The target was the small ribosomal subunit protein bS6 from Bacillota, modelled with this sequence: MGAKKASRRPKLGGANMKKYEIMYILNATLEETARKEEVSKLQSILEKNGAKVTDTKEWGVKDLAYPIKKQSKGYYVVLKVSAEAASLKEFDRLAKLDTNVIRHLITVDQD

The starting binder was an antibody Fv: VH: QVQLQESGPGLVKPSQTLSLTCSFSGFSLSVYLVGVGWIRQPSGKGLEWLAHIDWDDNKRYNPSLKSRLTISKDTSKNQVSLKITSVTAADTAVYFCARGVSKGIPLESWGQGTLVTVSS VL: DIQMTQSTSSLSASVGDRVTITCRASQSVLFALNWYQQKPGKAVKLLIRWTIALQSGVPSRFSGSGSGTDYTLTISSLQQEDFATYFCQQYTSLPPTFGQGTKLEIK

Co-folded model of the target and the binder:
Amino acid sequence: MGAKKASRRPKLGGANMKKYEIMYILNATLEETARKEEVSKLQSILEKNGAKVTDTKEWGVKDLAYPIKKQSKGYYVVLKVSAEAASLKEFDRLAKLDTNVIRHLITVDQD
Amino acid sequence: QVQLQESGPGLVKPSQTLSLTCSFSGFSLSVYLVGVGWIRQPSGKGLEWLAHIDWDDNKRYNPSLKSRLTISKDTSKNQVSLKITSVTAADTAVYFCARGVSKGIPLESWGQGTLVTVSS
Amino acid sequence: DIQMTQSTSSLSASVGDRVTITCRASQSVLFALNWYQQKPGKAVKLLIRWTIALQSGVPSRFSGSGSGTDYTLTISSLQQEDFATYFCQQYTSLPPTFGQGTKLEIK
Repeated sequence: MGAKKASRRPKLGGANMKKYEIMYILNATLEETARKEEVSKLQSILEKNGAKVTDTKEWGVKDLAYPIKKQSKGYYVVLKVSAEAASLKEFDRLAKLDTNVIRHLITVDQD
Repeated sequence: QVQLQESGPGLVKPSQTLSLTCSFSGFSLSVYLVGVGWIRQPSGKGLEWLAHIDWDDNKRYNPSLKSRLTISKDTSKNQVSLKITSVTAADTAVYFCARGVSKGIPLESWGQGTLVTVSS
Repeated sequence: DIQMTQSTSSLSASVGDRVTITCRASQSVLFALNWYQQKPGKAVKLLIRWTIALQSGVPSRFSGSGSGTDYTLTISSLQQEDFATYFCQQYTSLPPTFGQGTKLEIK
């Protein structure tokens, strides 16, 4: 991977919006109130950076087949978003730093 | 609309290098998270993932075949190429290219495949 | 490598039947499982990603389920166009691996 020039902040609501899907898994030991706050926080990160969340599906608590960060269960959420790549790169960066997020994956969602 | 088409030699002699080209339209390899992968299917058998290359020129290979595979791209021509060295009859298969949508997976859109036969 | 096993290689069914195709992983794939449909003379089609998420344009009679090592594709009311070969695929680890396929044939 070659070095990338540091880019300026992307313009919000730009013409390069594409559809994406984001799955993330939260620490299942979060109490319901804290979990709802975390879901709102992650959605706010996207919206503050110009993404539009068009659908949210909370799949709920699922068993993990092996421990991730010492957890045997996780809370799964799937989002549909319309966003520029820069908005998703910022979400990816912040999700990696969030100790309540066990795993996340961003997928291009193009018809 | 996304389209991919494989092209290859049809017939290759043992020990030669097999070269395949995927030509595609309706998307660009410069788009974040987009990649192109190669999958093969020997006659009457299952699918085997070979390699992929992504928007950031990151290359990943099937470890069992890595020493024989080279993947490359030409983003301006919307083409991805795969070379397989030192081919044997075991390399006879239909070869597919496919567009990946998160670092090369899932394989959202596939070409129709091209048959390559390795025969003396 | 994570081995994906589809224990049934061929399945006969009639239009209107409910059909279930199973897939077992040699170790957990943590929801990172896709289903594909292959018909002769046509491009392979992605049906389901993330175990349960339907690809755009795929009819709602298709559904996926499972967790850990055991995964299922269900067709709730089989249609003529659904006769095809179906493959599962994991992408938790490199290399992504496919099941051997289940051919769904007309009875």

Residues are numbered sequentially along each chain, rather than by an antibody convention. All structures and effects on binding were computed, and none was measured experimentally.

The site covered the target's strands and the adjoining helix and loops. In the starting model, VH Tyr32 lay against the helix and VH Leu33 against target Tyr20 and Ile106, while CDR-H3 hydrogen-bonded to the strand carrying Ile106 and Val108. That strand led into the target's acidic tail, Asp109, Gln110 and Asp111. The VL loops covered a neighbouring surface that included target Met23, Trp59, Leu64 and Tyr76.

## Trial 1: VH L33H

Relative to the starting design, VH L33H made the predicted interaction with the target weaker. Leu33, in CDR-H1, had rested against target Tyr20 and Ile106, a hydrophobic surface suited to an aliphatic side chain. The more polar histidine probably matched it less well, although the variant could not be placed reliably enough to show new contacts. Leucine stayed.

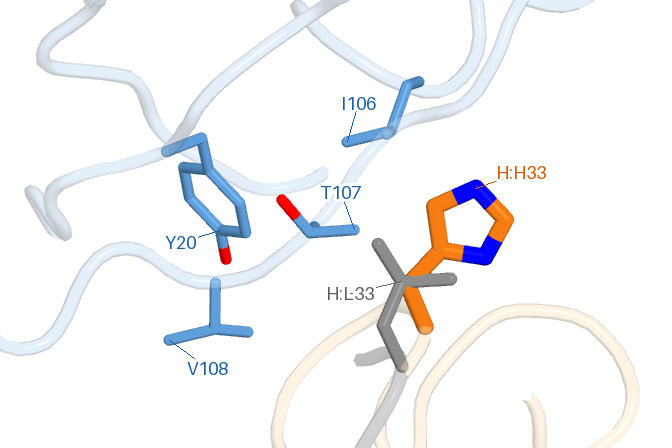
VH L33H is shown with the old side chain in gray, the new one in orange, and target Tyr20, Ile106, Thr107 and Val108 in blue. The close-ups each come from a single predicted structure, whose polar contacts are dashed; the text follows the consensus of the predictions, so the two can differ.

## Trial 2: VH E108A

With VH E108A swapped in, the Fv ended up a stronger predicted binder and became the running best. Both glutamate and alanine at this CDR-H3 position only grazed target Gln110, so direct contacts did not explain the gain. Because Gln110 lies between two aspartates, removing a negative charge may have eased repulsion from the target's tail.

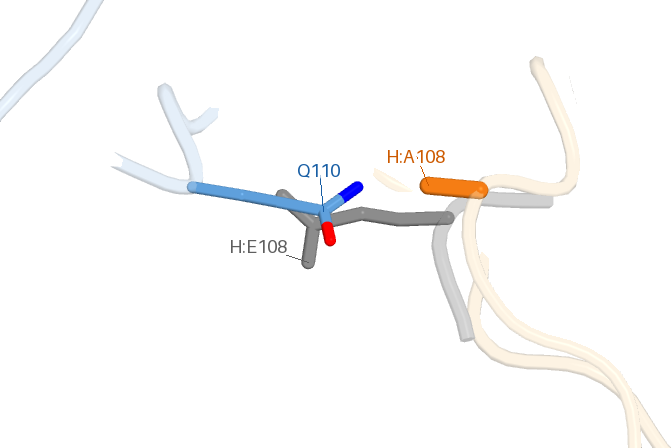
VH E108A is shown beside target Gln110.

## Trial 3: VH L33D

Given VH L33D, predicted binding dropped sharply, and the swap was discarded. Leucine had packed against target Tyr20 and Ile106, whereas the aspartate variant had no dependable pose. A short, charged side chain would cover little of that surface and be costly to withdraw from water, a plausible reason for so large a loss.

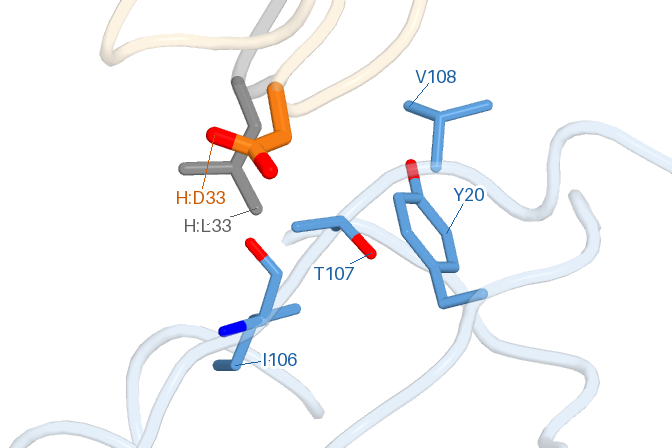
VH L33D is shown with target Tyr20, Ile106, Thr107 and Val108.

## Trial 4: VL S56Y

For VL S56Y, the prediction was that binding roughly held. Ser56, in CDR-L2, had hydrogen-bonded to target Asp111, while tyrosine found no lasting contact. The bond seemed to be worth little, perhaps because water can readily replace a polar partner near a chain end. The running best kept serine.

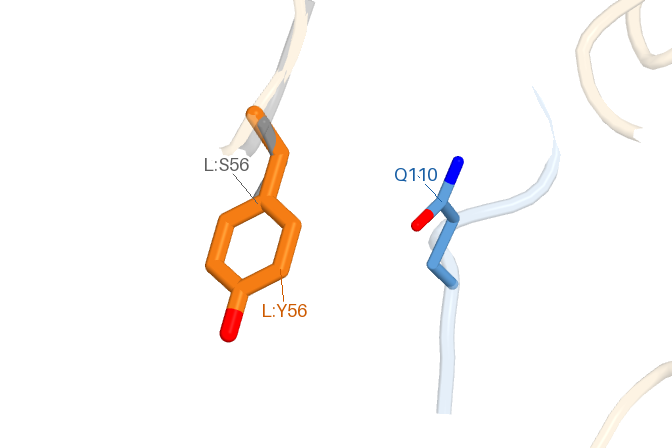
VL S56Y is shown near target Gln110, with the old binder laid onto the new pose.

## Trial 5: VH Y32L

What VH Y32L produced was far weaker predicted binding. The tyrosine, in CDR-H1, had bridged target Tyr20 on a strand and Ala85, Leu88 and Lys89 on the helix. With leucine, the binder's placement became uncertain. Hydrophobic character alone was apparently insufficient, and a broad, flat ring may have been needed to span this surface. Tyrosine was retained.

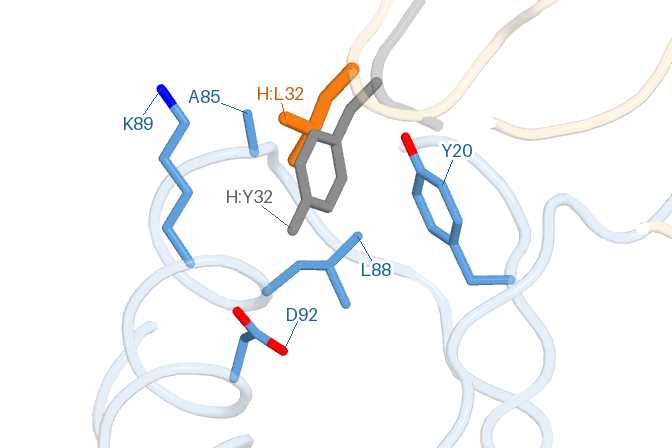
VH Y32L is shown with target Tyr20, Ala85, Leu88, Lys89 and Asp92.

## Trial 6: VH Y32K

Against the running best, VH Y32K was predicted to lose heavily on binding and was set aside. It removed the same ring from target Tyr20 and the helix, and again no trustworthy pose emerged. Lysine has reach but, like leucine, lacks an aromatic face. Its charge may also have been unwelcome near target Lys89.

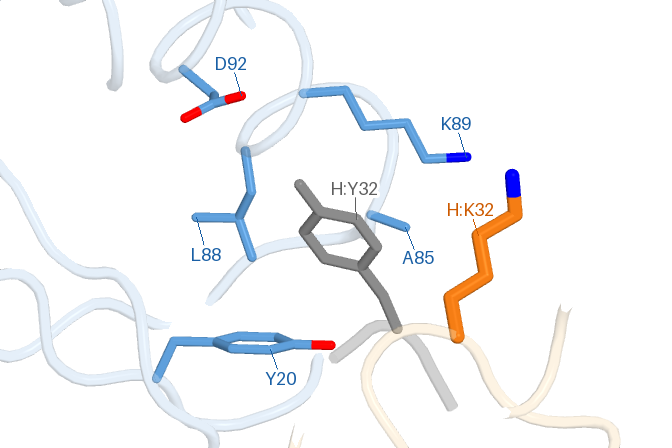
VH Y32K is shown with target Tyr20, Ala85, Leu88, Lys89 and Asp92, with the variant laid onto the earlier pose.

## Trial 7: VL L30K

Relative to the running best, VL L30K made the modelled interaction stronger, and it was carried forward with VH E108A. Leu30, in CDR-L1, had touched target Leu64 and hydrogen-bonded through its backbone to target Arg103. Lysine gave up these contacts and instead lay against Arg103. Its long hydrocarbon stem can provide such packing, but contact between like-charged residues did not readily explain the gain.

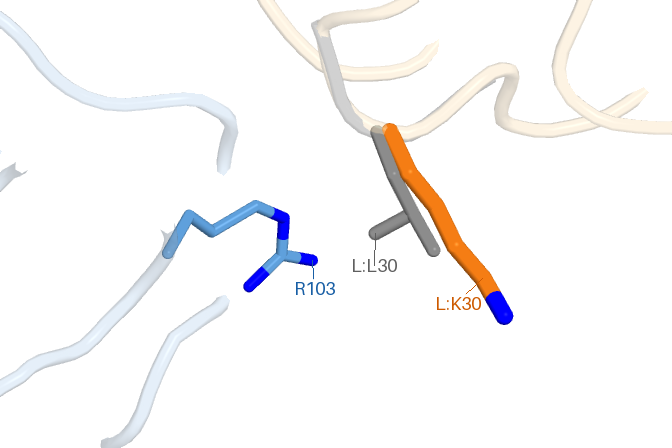
VL L30K is shown beside target Arg103, with the old binder laid onto the new pose.

## Trial 8: VH A108D

With VH A108D swapped in, the Fv ended up a weaker predicted binder, so alanine stayed. Alanine had no persistent contact in the running best, and aspartate merely brushed target Gln110. Elsewhere, VL Trp50 lost its packing against target Ile25 and Arg103, and VL Arg49 came near the like-charged target Lys80. On the other hand, VL Ala53 reached target Trp59, and VH Lys103 moved away from target Lys96. Amid these mixed changes, the simplest inference was that aspartate, like the original glutamate, put an unfavourable charge near the acidic tail.

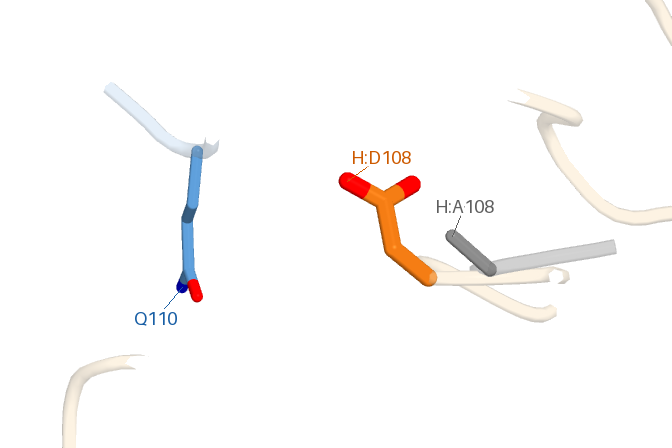
VH A108D is shown beside target Gln110.

## Trial 9: VH L107G

Given VH L107G, predicted binding rose greatly, and the swap joined the running best. Leu107, in CDR-H3, had made no stable contact, and glycine only skimmed target Gln110. The pose shifted, however: VH Val101 now packed against Gln110, the backbone of VH Ala108 hydrogen-bonded to it, and VH Ile105 met target Leu105. Glycine removes bulk and permits backbone angles that leucine disfavours, so it probably helped by letting its neighbours settle onto the target.

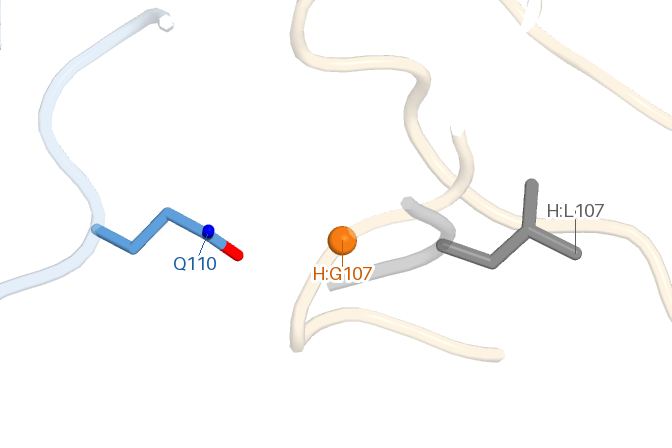
VH L107G is shown beside target Gln110.

## Trial 10: VH A108D

For VH A108D, now next to Gly107, the prediction was that binding worsened severely. The backbone hydrogen bond from Ala108 to target Gln110 disappeared, and aspartate held no contact in its place. VH Tyr32 also lost its backbone bond to target Tyr20, while VH Val34 and Val101 parted from target Val108 and Gln110, respectively. New packing of VL Trp50 against target Tyr24 and VL Ala53 against target Met23 did not compensate. A negative charge may have cost more once the loop engaged the tail more closely. Alanine was kept.

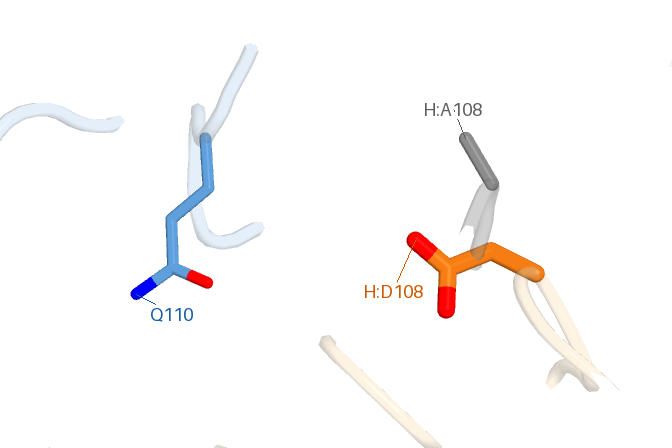
VH A108D is shown with target Gln110.

## Trial 11: VL F31Y

What VL F31Y produced was essentially unaltered predicted binding. Phe31, in CDR-L1, had lain against target Ile25, Leu64 and Tyr76. Tyrosine kept Tyr76 but traded the aliphatic partners for target Lys62, and VL Tyr91 lost its backbone hydrogen bond to target Arg103. Either ring seemed adequate, with no net benefit from the hydroxyl, and phenylalanine remained.

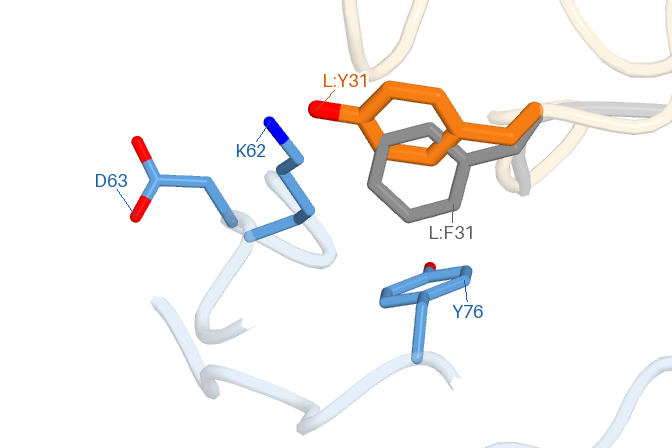
VL F31Y is shown with target Lys62, Asp63 and Tyr76, with the old binder laid onto the new pose.

## Trial 12: VH S102I

Against the running best, VH S102I was predicted to lose on binding. Ser102, in CDR-H3, had hydrogen-bonded to the backbone of target Ile106 and touched Thr107. Isoleucine packed against target Leu105 and Thr107 but had no hydroxyl to make that bond. VH Ile105 lost its own contact with Leu105, and target Arg103 bonded to the backbone of VL Lys30 instead of VL Tyr91. A small polar partner apparently suited this strand better than added hydrophobic bulk, and serine stayed.

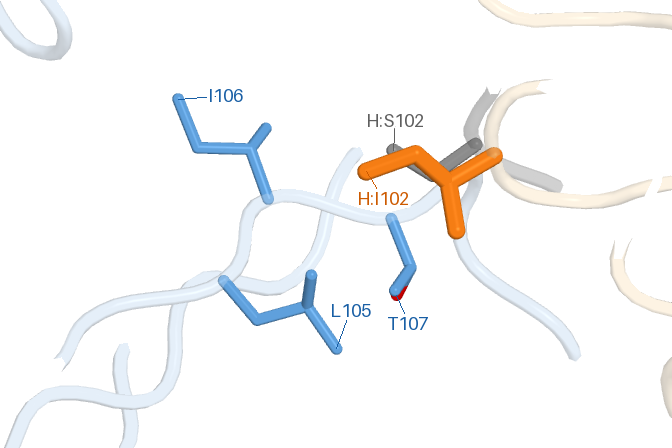
VH S102I is shown with target Leu105, Ile106 and Thr107.

## Trial 13: VH L33W

Relative to the running best, VH L33W made the computed interaction weaker and was not kept. Tryptophan hydrogen-bonded to the backbone of target Ile106 and spread along Ile106, Thr107 and Val108, but gave up leucine's contact with target Tyr20. The bond from VL Tyr91 to target Arg103 also went. Together with histidine and aspartate, this suggested that the position needed leucine's shape as well as its nonpolar character.

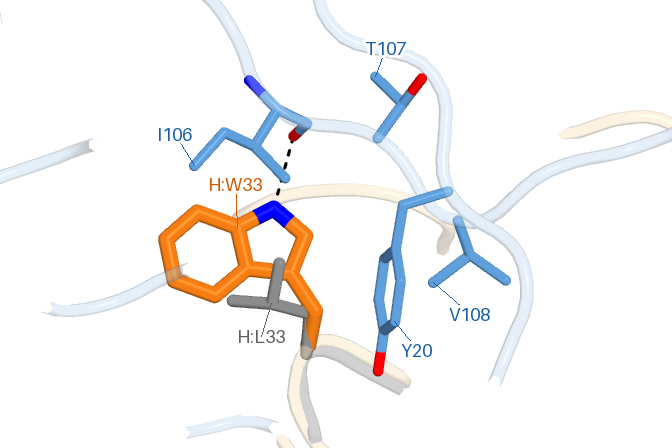
VH L33W is shown with target Tyr20, Ile106, Thr107 and Val108.

## Trial 14: VL W50L

With VL W50L swapped in, the Fv was expected to bind much like the running best. Trp50, in CDR-L2, had covered target Met23, Arg103, His104 and Leu105, whereas leucine met Glu21, Met23, Trp59 and Val78. VH Val34 and Ile105 lost their packing, and VL Tyr91 its backbone bond to target Arg103. The largely hydrophobic surface may have offered enough alternative packing to offset these losses. Tryptophan was retained.

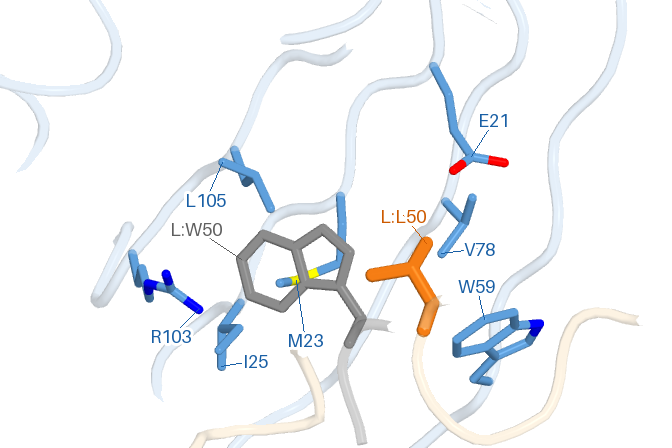
VL W50L is shown with target Glu21, Met23, Ile25, Trp59, Val78, Arg103 and Leu105.

## Trial 15: VH V34W

Given VH V34W, predicted binding dropped, and valine stayed. Both side chains at this CDR-H1 position rested against target Val108, so the contacts left the loss unexplained. The much larger indole gained no new partner and may have crowded the surrounding loops.

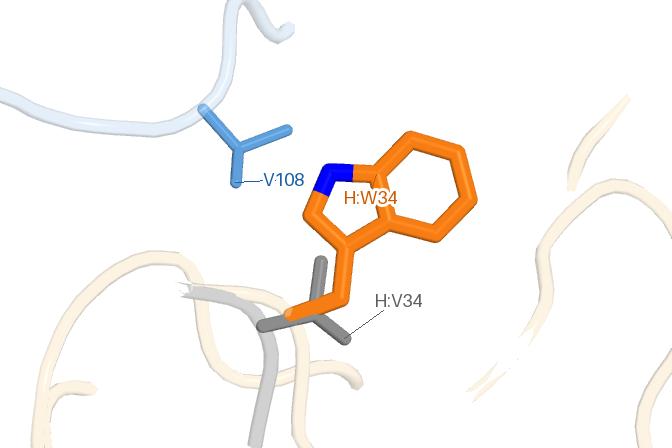
VH V34W is shown beside target Val108.

## The final design and the target's preferences

The overall best combined VH L107G + E108A with VL L30K. It had a confidently modelled interface and was predicted to bind far better than the start.

Its sequence was: VH: QVQLQESGPGLVKPSQTLSLTCSFSGFSLSVYLVGVGWIRQPSGKGLEWLAHIDWDDNKRYNPSLKSRLTISKDTSKNQVSLKITSVTAADTAVYFCARGVSKGIPGASWGQGTLVTVSS VL: DIQMTQSTSSLSASVGDRVTITCRASQSVKFALNWYQQKPGKAVKLLIRWTIALQSGVPSRFSGSGSGTDYTLTISSLQQEDFATYFCQQYTSLPPTFGQGTKLEIK

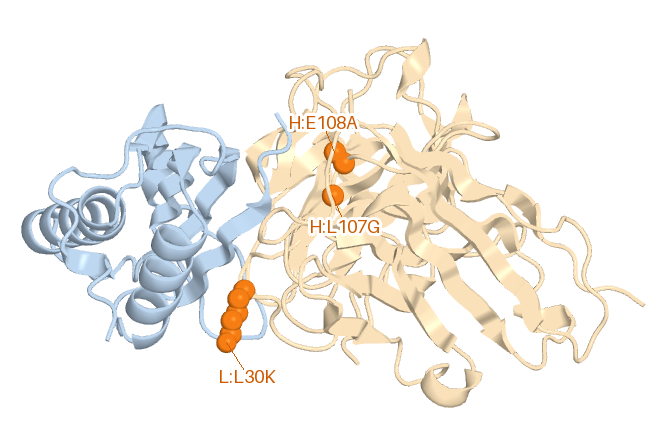
The final complex is shown with the target in pale blue, the binder in pale orange, and the side chains that differ from the start as orange spheres.

The predictions favoured an interface anchored by CDR-H1 and CDR-H3. In CDR-H1, this meant an aromatic VH Tyr32 spanning target Tyr20 and the helix, an aliphatic VH Leu33 against target Tyr20 and Ile106, and a compact VH Val34 against target Val108. In CDR-H3, VH Val101 paired backbones with target Val108, and the small, polar VH Ser102 bonded to the same strand. Glycine at VH 107 and alanine at VH 108 appeared to let that loop settle beside the tail.

The VL positions tested were more tolerant. Lysine was preferred to leucine at 30, while phenylalanine or tyrosine served at 31, tryptophan or leucine at 50, and serine or tyrosine at 56. The changes the predictions argued against lay in VH: losing the ring at 32, a polar or charged side chain at 33, added bulk at 33, 34 or 102, and a negative charge at 108, close to the target's acidic tail.